Researcher: An arginine sits in a loop at the binding site of our target, the UPF0235 protein ENG44_02970 from Desulfurococcales. The target sequence is MYSVCSYFYIILQHQFLWVQIMTEEYEEVLYKYITEGENYVDITIYVKPESNETRLVVESGELVFYTREPAEKGRANASLVHFLSKVLGLPISKIDIVHGVRSRVKRIRIYDAKLDQVLPKIAKAIAGQE

The starting design, an 82-residue minibinder, is EEEEFFEDEDYEELWRLRREYIRAKRRGRSEDIYRAVIRAYIRILKEEGDPDDAAFYGYLFFYDNDEEFKEFLEELEEEEEQ

The two are predicted to dock like this:
């Protein structure tokens, strides 16, 4: 009944649907951590330095950024800002750490951005890493 | 859960200056004094600290577009040739 080509198409359809479903579920969780101001979007994020990888995840109900960089001399902060710049397609000067420069929990402000632009890109980046 | 300190005070001040630089740039106001102060901090870190760290934070992180970053790199290279 099924050929090898047909099996590939079924697998591809399931992977596409899975990513889409996971993206939507991440958006629901992310509304707790991503808020919109007058002309900016804020993201609350927990940073874990000196990791084996650099990635963004939802872990135990929290938005967590793992970075290979150490928690010294601004390296982890710079890694976070550069990561968000790549994910959002925005210049680093639009991304600021407005609270928690010296803390694991940080509040990041994305200037000239709207929630409907930022949240889906964050969710897609998280979902695409599974 | 108690938060731990993540960075030292010198780098916290540099991040505060970055915030003021970004705010000035967004408002279309002069950013020159903030840029000059940030450049001075990075130069001190390069000369008294690890040059790789200074390059990472100051040159790459605080300048946000190709033209500004390229200009900063050219200034750095000219300083090193002297």
């Amino acid at each position: 009944m099924y050929s090898v080509c047909s099996y590939f198409y079924i697998i591809l359809q399931h992977q596409f649907l899975w990513v889409q479903i996971m993206t939507e579920e991440y958006e629901e969780v992310l509304y707790k951590y991503i808020t919109e101001g007058e002309n900016y979007v804020d993201i609350t994020i927990y940073v874990k330095p000196e990791s084996n990888e650099t990635r963004l995840v939802v872990e135990s109900g929290e938005l967590v950024f793992y970075t290979r960089e150490p928690a010294e001399k601004g390296r982890a902060n710079a890694s976070l800002v550069h990561f968000l710049s790549k994910v959002l397609g925005l210049p680093i000067s639009k991304i600021d750490i407005v609270h928690g420069v010296r803390s694991r929990v940080k509040r990041i402000r994305i200037y000239d951005a709207k929630l409907d632009q930022v949240l889906p890109k964050i969710a897609k980046a998280i979902a695409g890493q599974e | 859960e108690e938060e731990e300190f993540f960075e030292d005070e010198d780098y916290e001040e540099l991040w505060r200056l970055r915030r003021e630089y970004i705010r000035a740039k967004r408002r279309g106001r002069s950013e020159d004094i903030y840029r000059a102060v940030i450049r001075a901090y990075i130069r001190i870190l390069k000369e008294e600290g690890d040059p790789d760290d200074a390059a990472f934070y100051g040159y790459l992180f605080f300048y946000d577009n190709d033209e500004e970053f390229k200009e900063f790199l050219e200034e750095l290279e000219e300083e090193e040739e002297q």

What holds that arginine, R102?

Modeller: Every structure and outcome here is a model's prediction, untested by experiment. The binder's F6 rests against R102 and its E12 forms a salt bridge with it. Nearby, the binder's first helix lays W15 across the target's N77, A78, V81, I97 and V101. This design is the reference until a better one succeeds it.

Researcher: True or false: F to Y at position 6, E to K at 12, Y to L at 57 and D to Q at 64 together weaken predicted binding.

Modeller: True, it is predicted to weaken, and the reference stays. No reliable pose emerges, so the new contacts are unknown. Lysine at 12 would bring positive charge toward the target's R102, and leucine at 57 lacks the hydroxyl for hydrogen bonds to the backbone of its K73 and R75. Either might contribute.

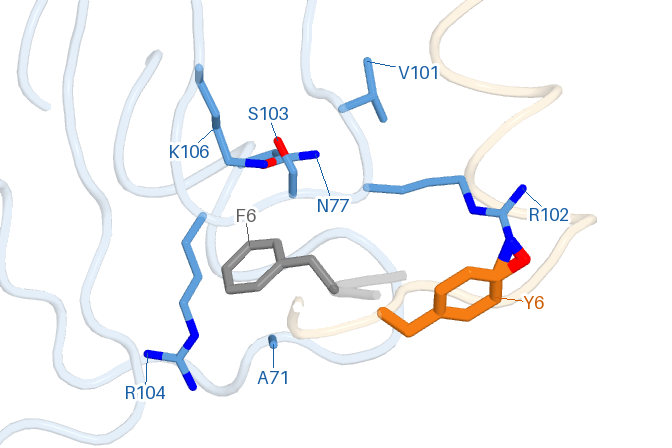
F to Y at position 6 near the target's A71, R102 and S103, with the old side chain gray, the new one orange and target residues blue. The close-ups each come from a single predicted structure, whose polar contacts are dashed; the discussion ignores those that don't recur across predictions.

Researcher: Is the design with E to Q at position 7, E to A at 12 and R to S at 19 a stronger binder?

Modeller: Yes, much stronger in the model, and it becomes the reference. Position 7 gives up its hydrogen bond to the target's G74, alanine at 12 touches R102 without a salt bridge, and serine at 19 hydrogen-bonds to D96 where arginine paired by charge. The binder's F5 now meets the target's V47, A71 and S103. Smaller side chains may let the binder settle differently, though no replacement can be credited individually.

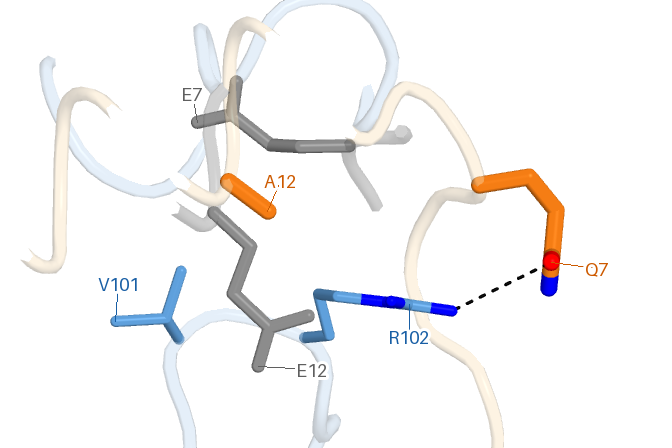
E to Q at position 7 and E to A at 12 near the target's V101 and R102, with the old binder laid onto the new pose.

Researcher: In what direction, if any, would R to I at position 16, R to A at 18, I to F at 22 and Y to P at 59 move binding?

Modeller: Sharply downward, the model predicts, with no dependable pose. Alanine at 18 cannot make arginine's hydrogen bonds to the backbone of the target's I92 and I95. Proline at 59 could also disrupt the binder's third helix.

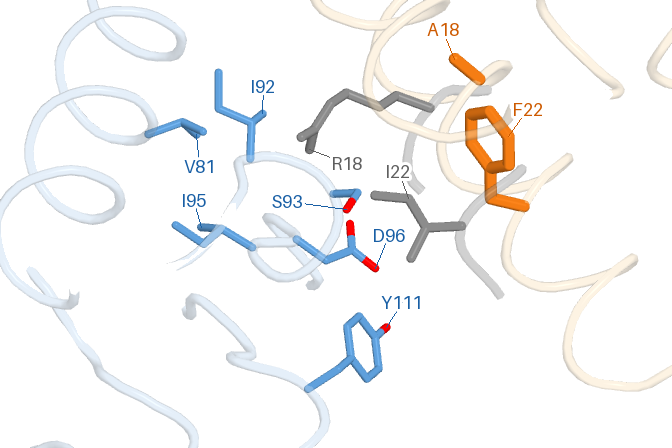
R to A at position 18 and I to F at 22 near the target's I92, I95, D96 and Y111.

Researcher: Is combining E to K at position 3, E to L at 9, A to S at 12 and L to V at 60 neutral for binding?

Modeller: No, it is predicted to be detrimental. Serine at 12 gains a hydrogen bond to the target's R102, but position 9 loses its salt bridge there. The pose shifts, and the binder's F5 leaves the target's V47, P49 and A71. Removing two acids near a basic loop may be the cost, even though the binder's D10 now pairs with R102.

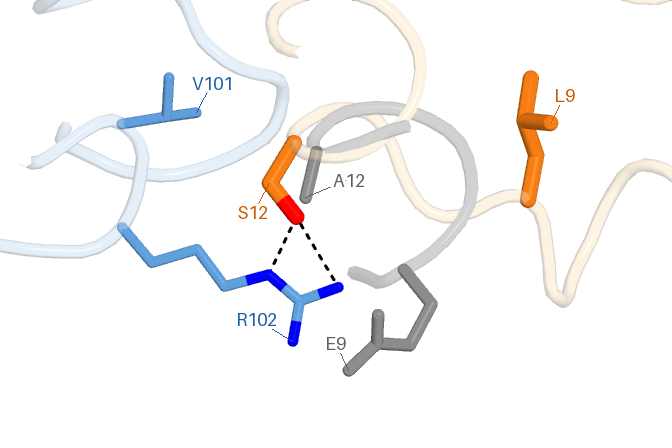
A to S at position 12 and E to L at 9 near the target's V101 and R102.

Researcher: State how E to Y at position 3, F to W at 5, R to V at 26 and Y to L at 57 alter the interaction.

Modeller: The computed interaction is greatly diminished. Tryptophan at 5 touches the same target residues as phenylalanine but loses the backbone hydrogen bond to R102, perhaps because the larger ring sits differently. Position 26 also loses its salt bridge to the target's D112, and 57 its hydrogen bond to K73.

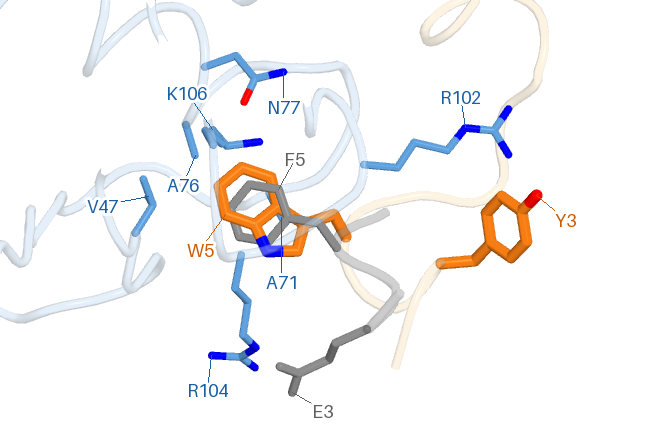
F to W at position 5 and E to Y at 3 near the target's V47, A71, R102 and R104.

Researcher: Do W to M at position 15, R to Y at 18, R to I at 26 and Y to S at 63 tighten or loosen the modelled complex?

Modeller: They loosen it greatly, leaving no trustworthy pose. Methionine probably cannot cover the target's A78, V81 and I97 as the broad tryptophan ring does, but the two arginines and their polar contacts go at the same time.

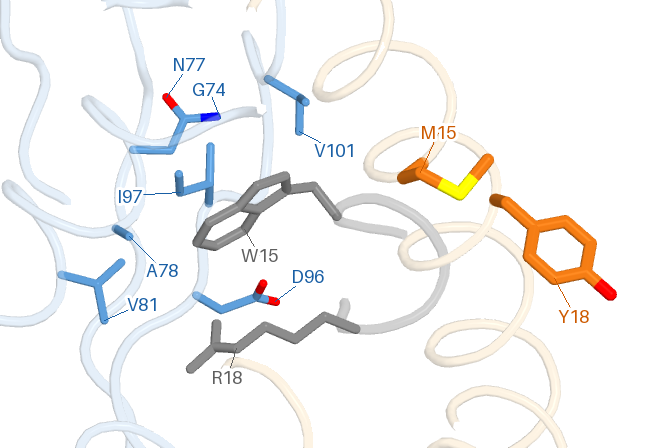
W to M at position 15 and R to Y at 18 near the target's A78, V81 and I97, with the variant laid onto the earlier pose.

Researcher: True or false: E to A at position 4, F to Y at 5, R to V at 18 and D to T at 64 make a weaker binder.

Modeller: True, far weaker by prediction, and again the pose is uncertain. Tyrosine at 5 would add a hydroxyl to a partly nonpolar pocket, and threonine at 64 might miss aspartate's hydrogen bonds to the target's S93. This is also the third design to replace the binder's R18 and lose its pose, which is suggestive, though other replacements always accompany it.

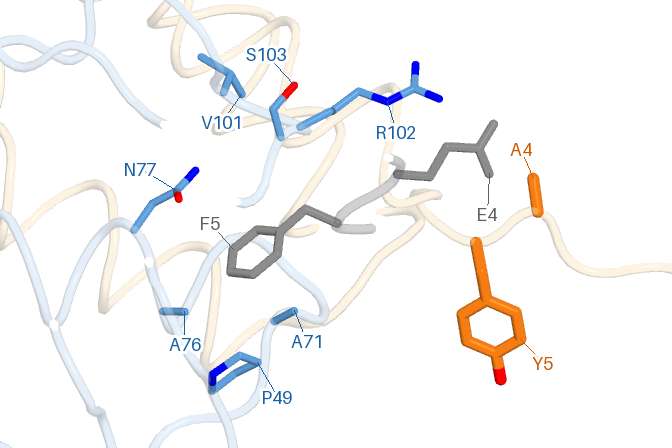
F to Y at position 5 and E to A at 4 near the target's P49, A71 and R102, with the variant laid onto the earlier pose.

Researcher: Is the design with E to D at position 3, S to Q at 19 and Y to H at 59 a stronger binder?

Modeller: No, it is predicted to be much weaker. Glutamine at 19 only grazes the target's D96, where serine made a hydrogen bond. The binder's A12 also loses contact with the target's R102. Since arginine at 19 belonged to a weaker design too, a short side chain may fit best there.

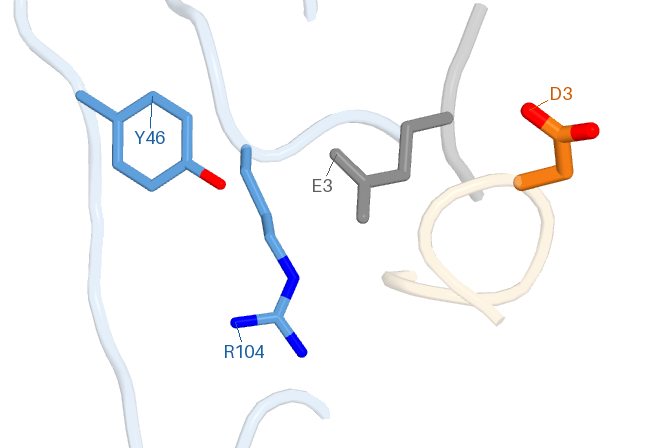
E to D at position 3 near the target's Y46 and R104.

Researcher: Which way, if any, would Y to F at position 11 and I to L at 44 move binding?

Modeller: Steeply downward in the prediction. Both rings at 11 lie against the target's K73, and neither residue at 44 has a steady contact with the target, so the contacts don't explain the drop.

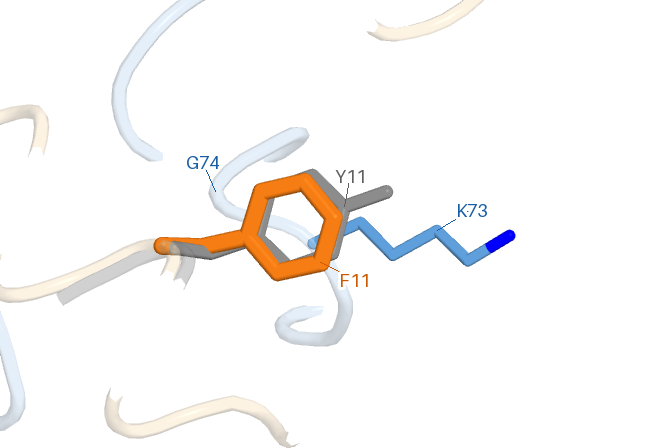
Y to F at position 11 near the target's K73 and G74.

Researcher: Are D to G at position 10, Y to F at 11, Y to M at 41 and Y to S at 63 neutral together?

Modeller: No, they are predicted to be beneficial, and this is the new reference. Positions 11 and 63 still touch the target's K73 and I92 respectively, while 10 and 41 make no lasting contact, leaving the gain unexplained. Both the phenylalanine at 11 and the serine at 63 appear in much weaker designs, so the accompanying replacements matter.

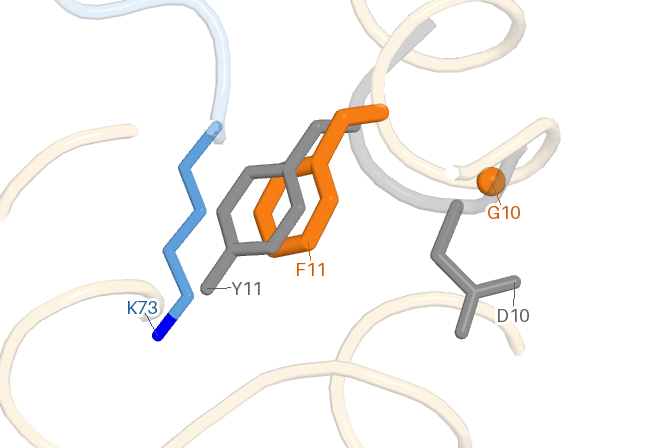
Y to F at position 11 and D to G at 10 near the target's K73.

Researcher: State how F to L at position 5 and D to E at 8 alter the interaction.

Modeller: They leave the predicted interaction about the same, so the reference stands. Leucine reaches the target's V47, P49, A71 and R104 and bonds to R102 through its backbone, while this reference's phenylalanine is modelled against A71 only. Glutamate at 8 gains a hydrogen bond to K73's backbone. Lost contacts between positions 59 and 63 and the target's I92 may offset these gains.

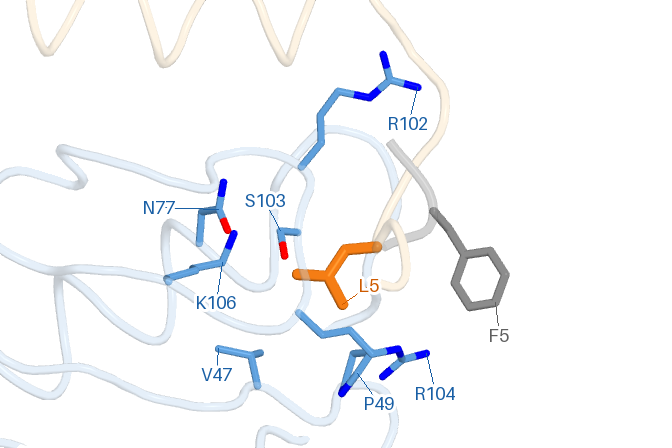
F to L at position 5 near the target's V47, P49, R102 and R104.

Researcher: In the model, do E to A at position 9 and Y to W at 57 tighten or loosen the complex?

Modeller: Neither; the modelled complex is about as tight, and the reference is kept. A salt bridge to the target's R102 and a hydrogen bond to its K73 both disappear, so neither seems essential here.

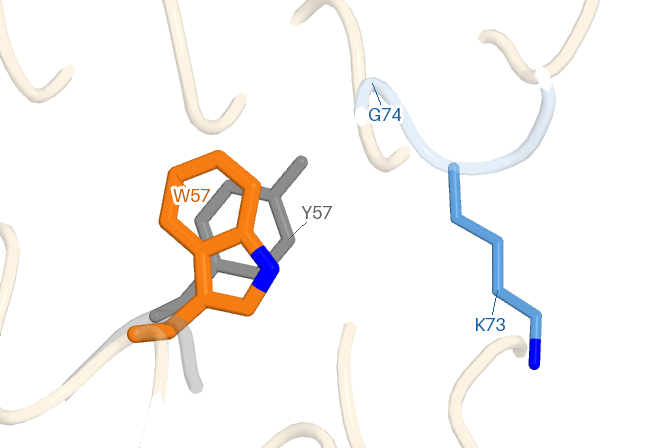
Y to W at position 57 near the target's K73 and G74.

Researcher: True or false: E to Y at position 48 and N to S at 65 make a weaker binder.

Modeller: False, it is predicted to be stronger and becomes the reference. Neither position touches the target steadily, so the effect is presumably indirect. The binder's Y57 and D64 gain hydrogen bonds to the backbone of the target's G74 and S93 respectively, and its L60 meets I92 as its Y59 moves off.

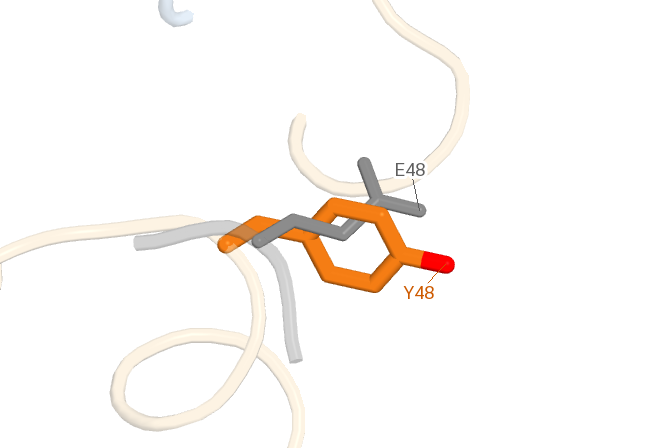
E to Y at position 48, with no target residue close enough to be drawn.

Researcher: Is the design with I to R at position 33 and D to T at 50 a stronger binder?

Modeller: No, it is expected to bind about as well, and is not carried forward. Position 33 stays off the interface, and either residue at 50 merely brushes the target's K73.

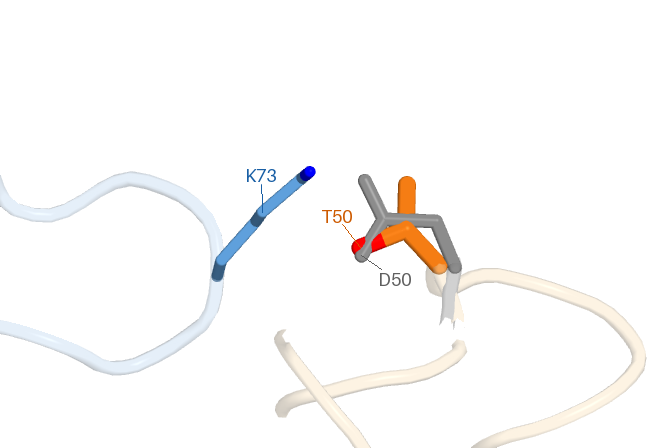
D to T at position 50 near the target's K73.

Researcher: In what direction, if any, would W to Y at position 15 and L to K at 60 move binding?

Modeller: Far downward, by prediction. Tyrosine gains hydrogen bonds to the backbone of the target's G74 and A78 but no longer packs against A78 or V81. Lysine gives up leucine's snug contact with A78 and I92. The new polar bonds apparently cannot repay the lost hydrophobic cover.

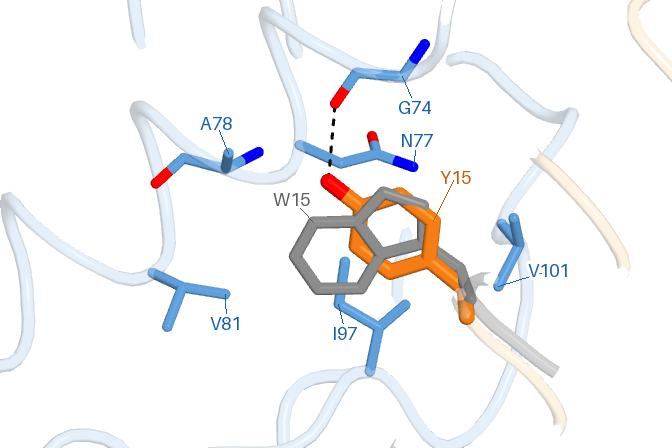
W to Y at position 15 near the target's G74, A78, V81 and I97.

Researcher: Are E to D at position 1 and R to S at 16 neutral for binding?

Modeller: Yes, about neutral in the model, so the reference remains. Position 1 has no steady contact. Serine at 16 loses most of arginine's contact with the target's V101 but removes a positive charge near R102, and these may cancel.

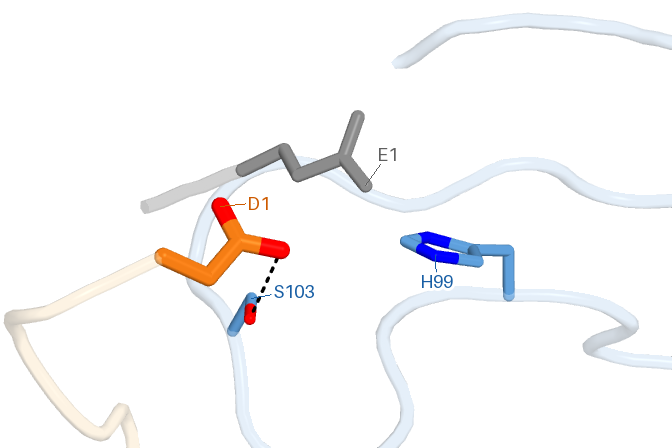
E to D at position 1 near the target's H99 and S103, with the old binder laid onto the new pose.

Researcher: Which design is best overall?

Modeller: The one that adds tyrosine at 48 and serine at 65. It also carries the binder's earlier Q7, G10, F11, A12, S19, M41 and S63. Its predicted binding is far better than the start's, with a confidently modelled interface. Its sequence is EEEEFFQDEGFAELWRLRSEYIRAKRRGRSEDIYRAVIRAMIRILKEYGDPDDAAFYGYLFFSDSDEEFKEFLEELEEEEEQ

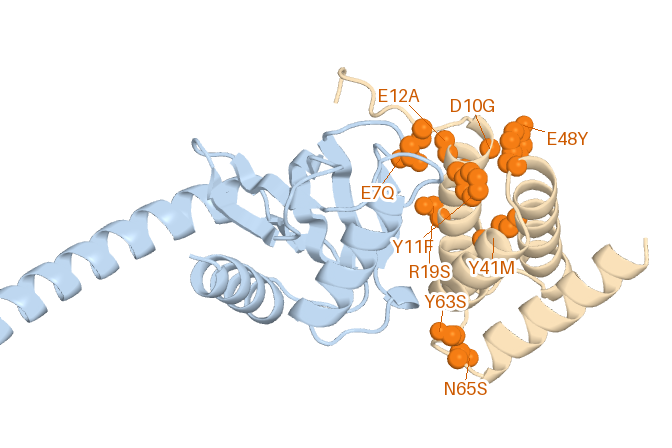
The whole final complex, target pale blue and binder pale orange, with side chains that differ from the start as orange spheres.

Researcher: What does this target want from a binder?

Modeller: The predictions favor hydrophobic anchors surrounded by polar contacts, although grouped replacements make each preference an inference. Tryptophan at 15 and leucine at 60 cover the target's A78, V81, I92 and I97 between them. Phenylalanine at 5, or possibly leucine, fills the pocket by V47, P49 and A71. Arginine at 18 and aspartate at 64 hydrogen-bond to the target's backbone at I92, S93 and I95, and arginine at 26 pairs with D112. Small residues suit 12 and 19, and acids near the binder's N-terminus complement R102 and R104, though the one at 9 can be spared.

The predictions argue against larger or more polar rings at 5, smaller residues at 15, long side chains at 19, lysine at 3, 12 or 60, and giving up the arginine at 18.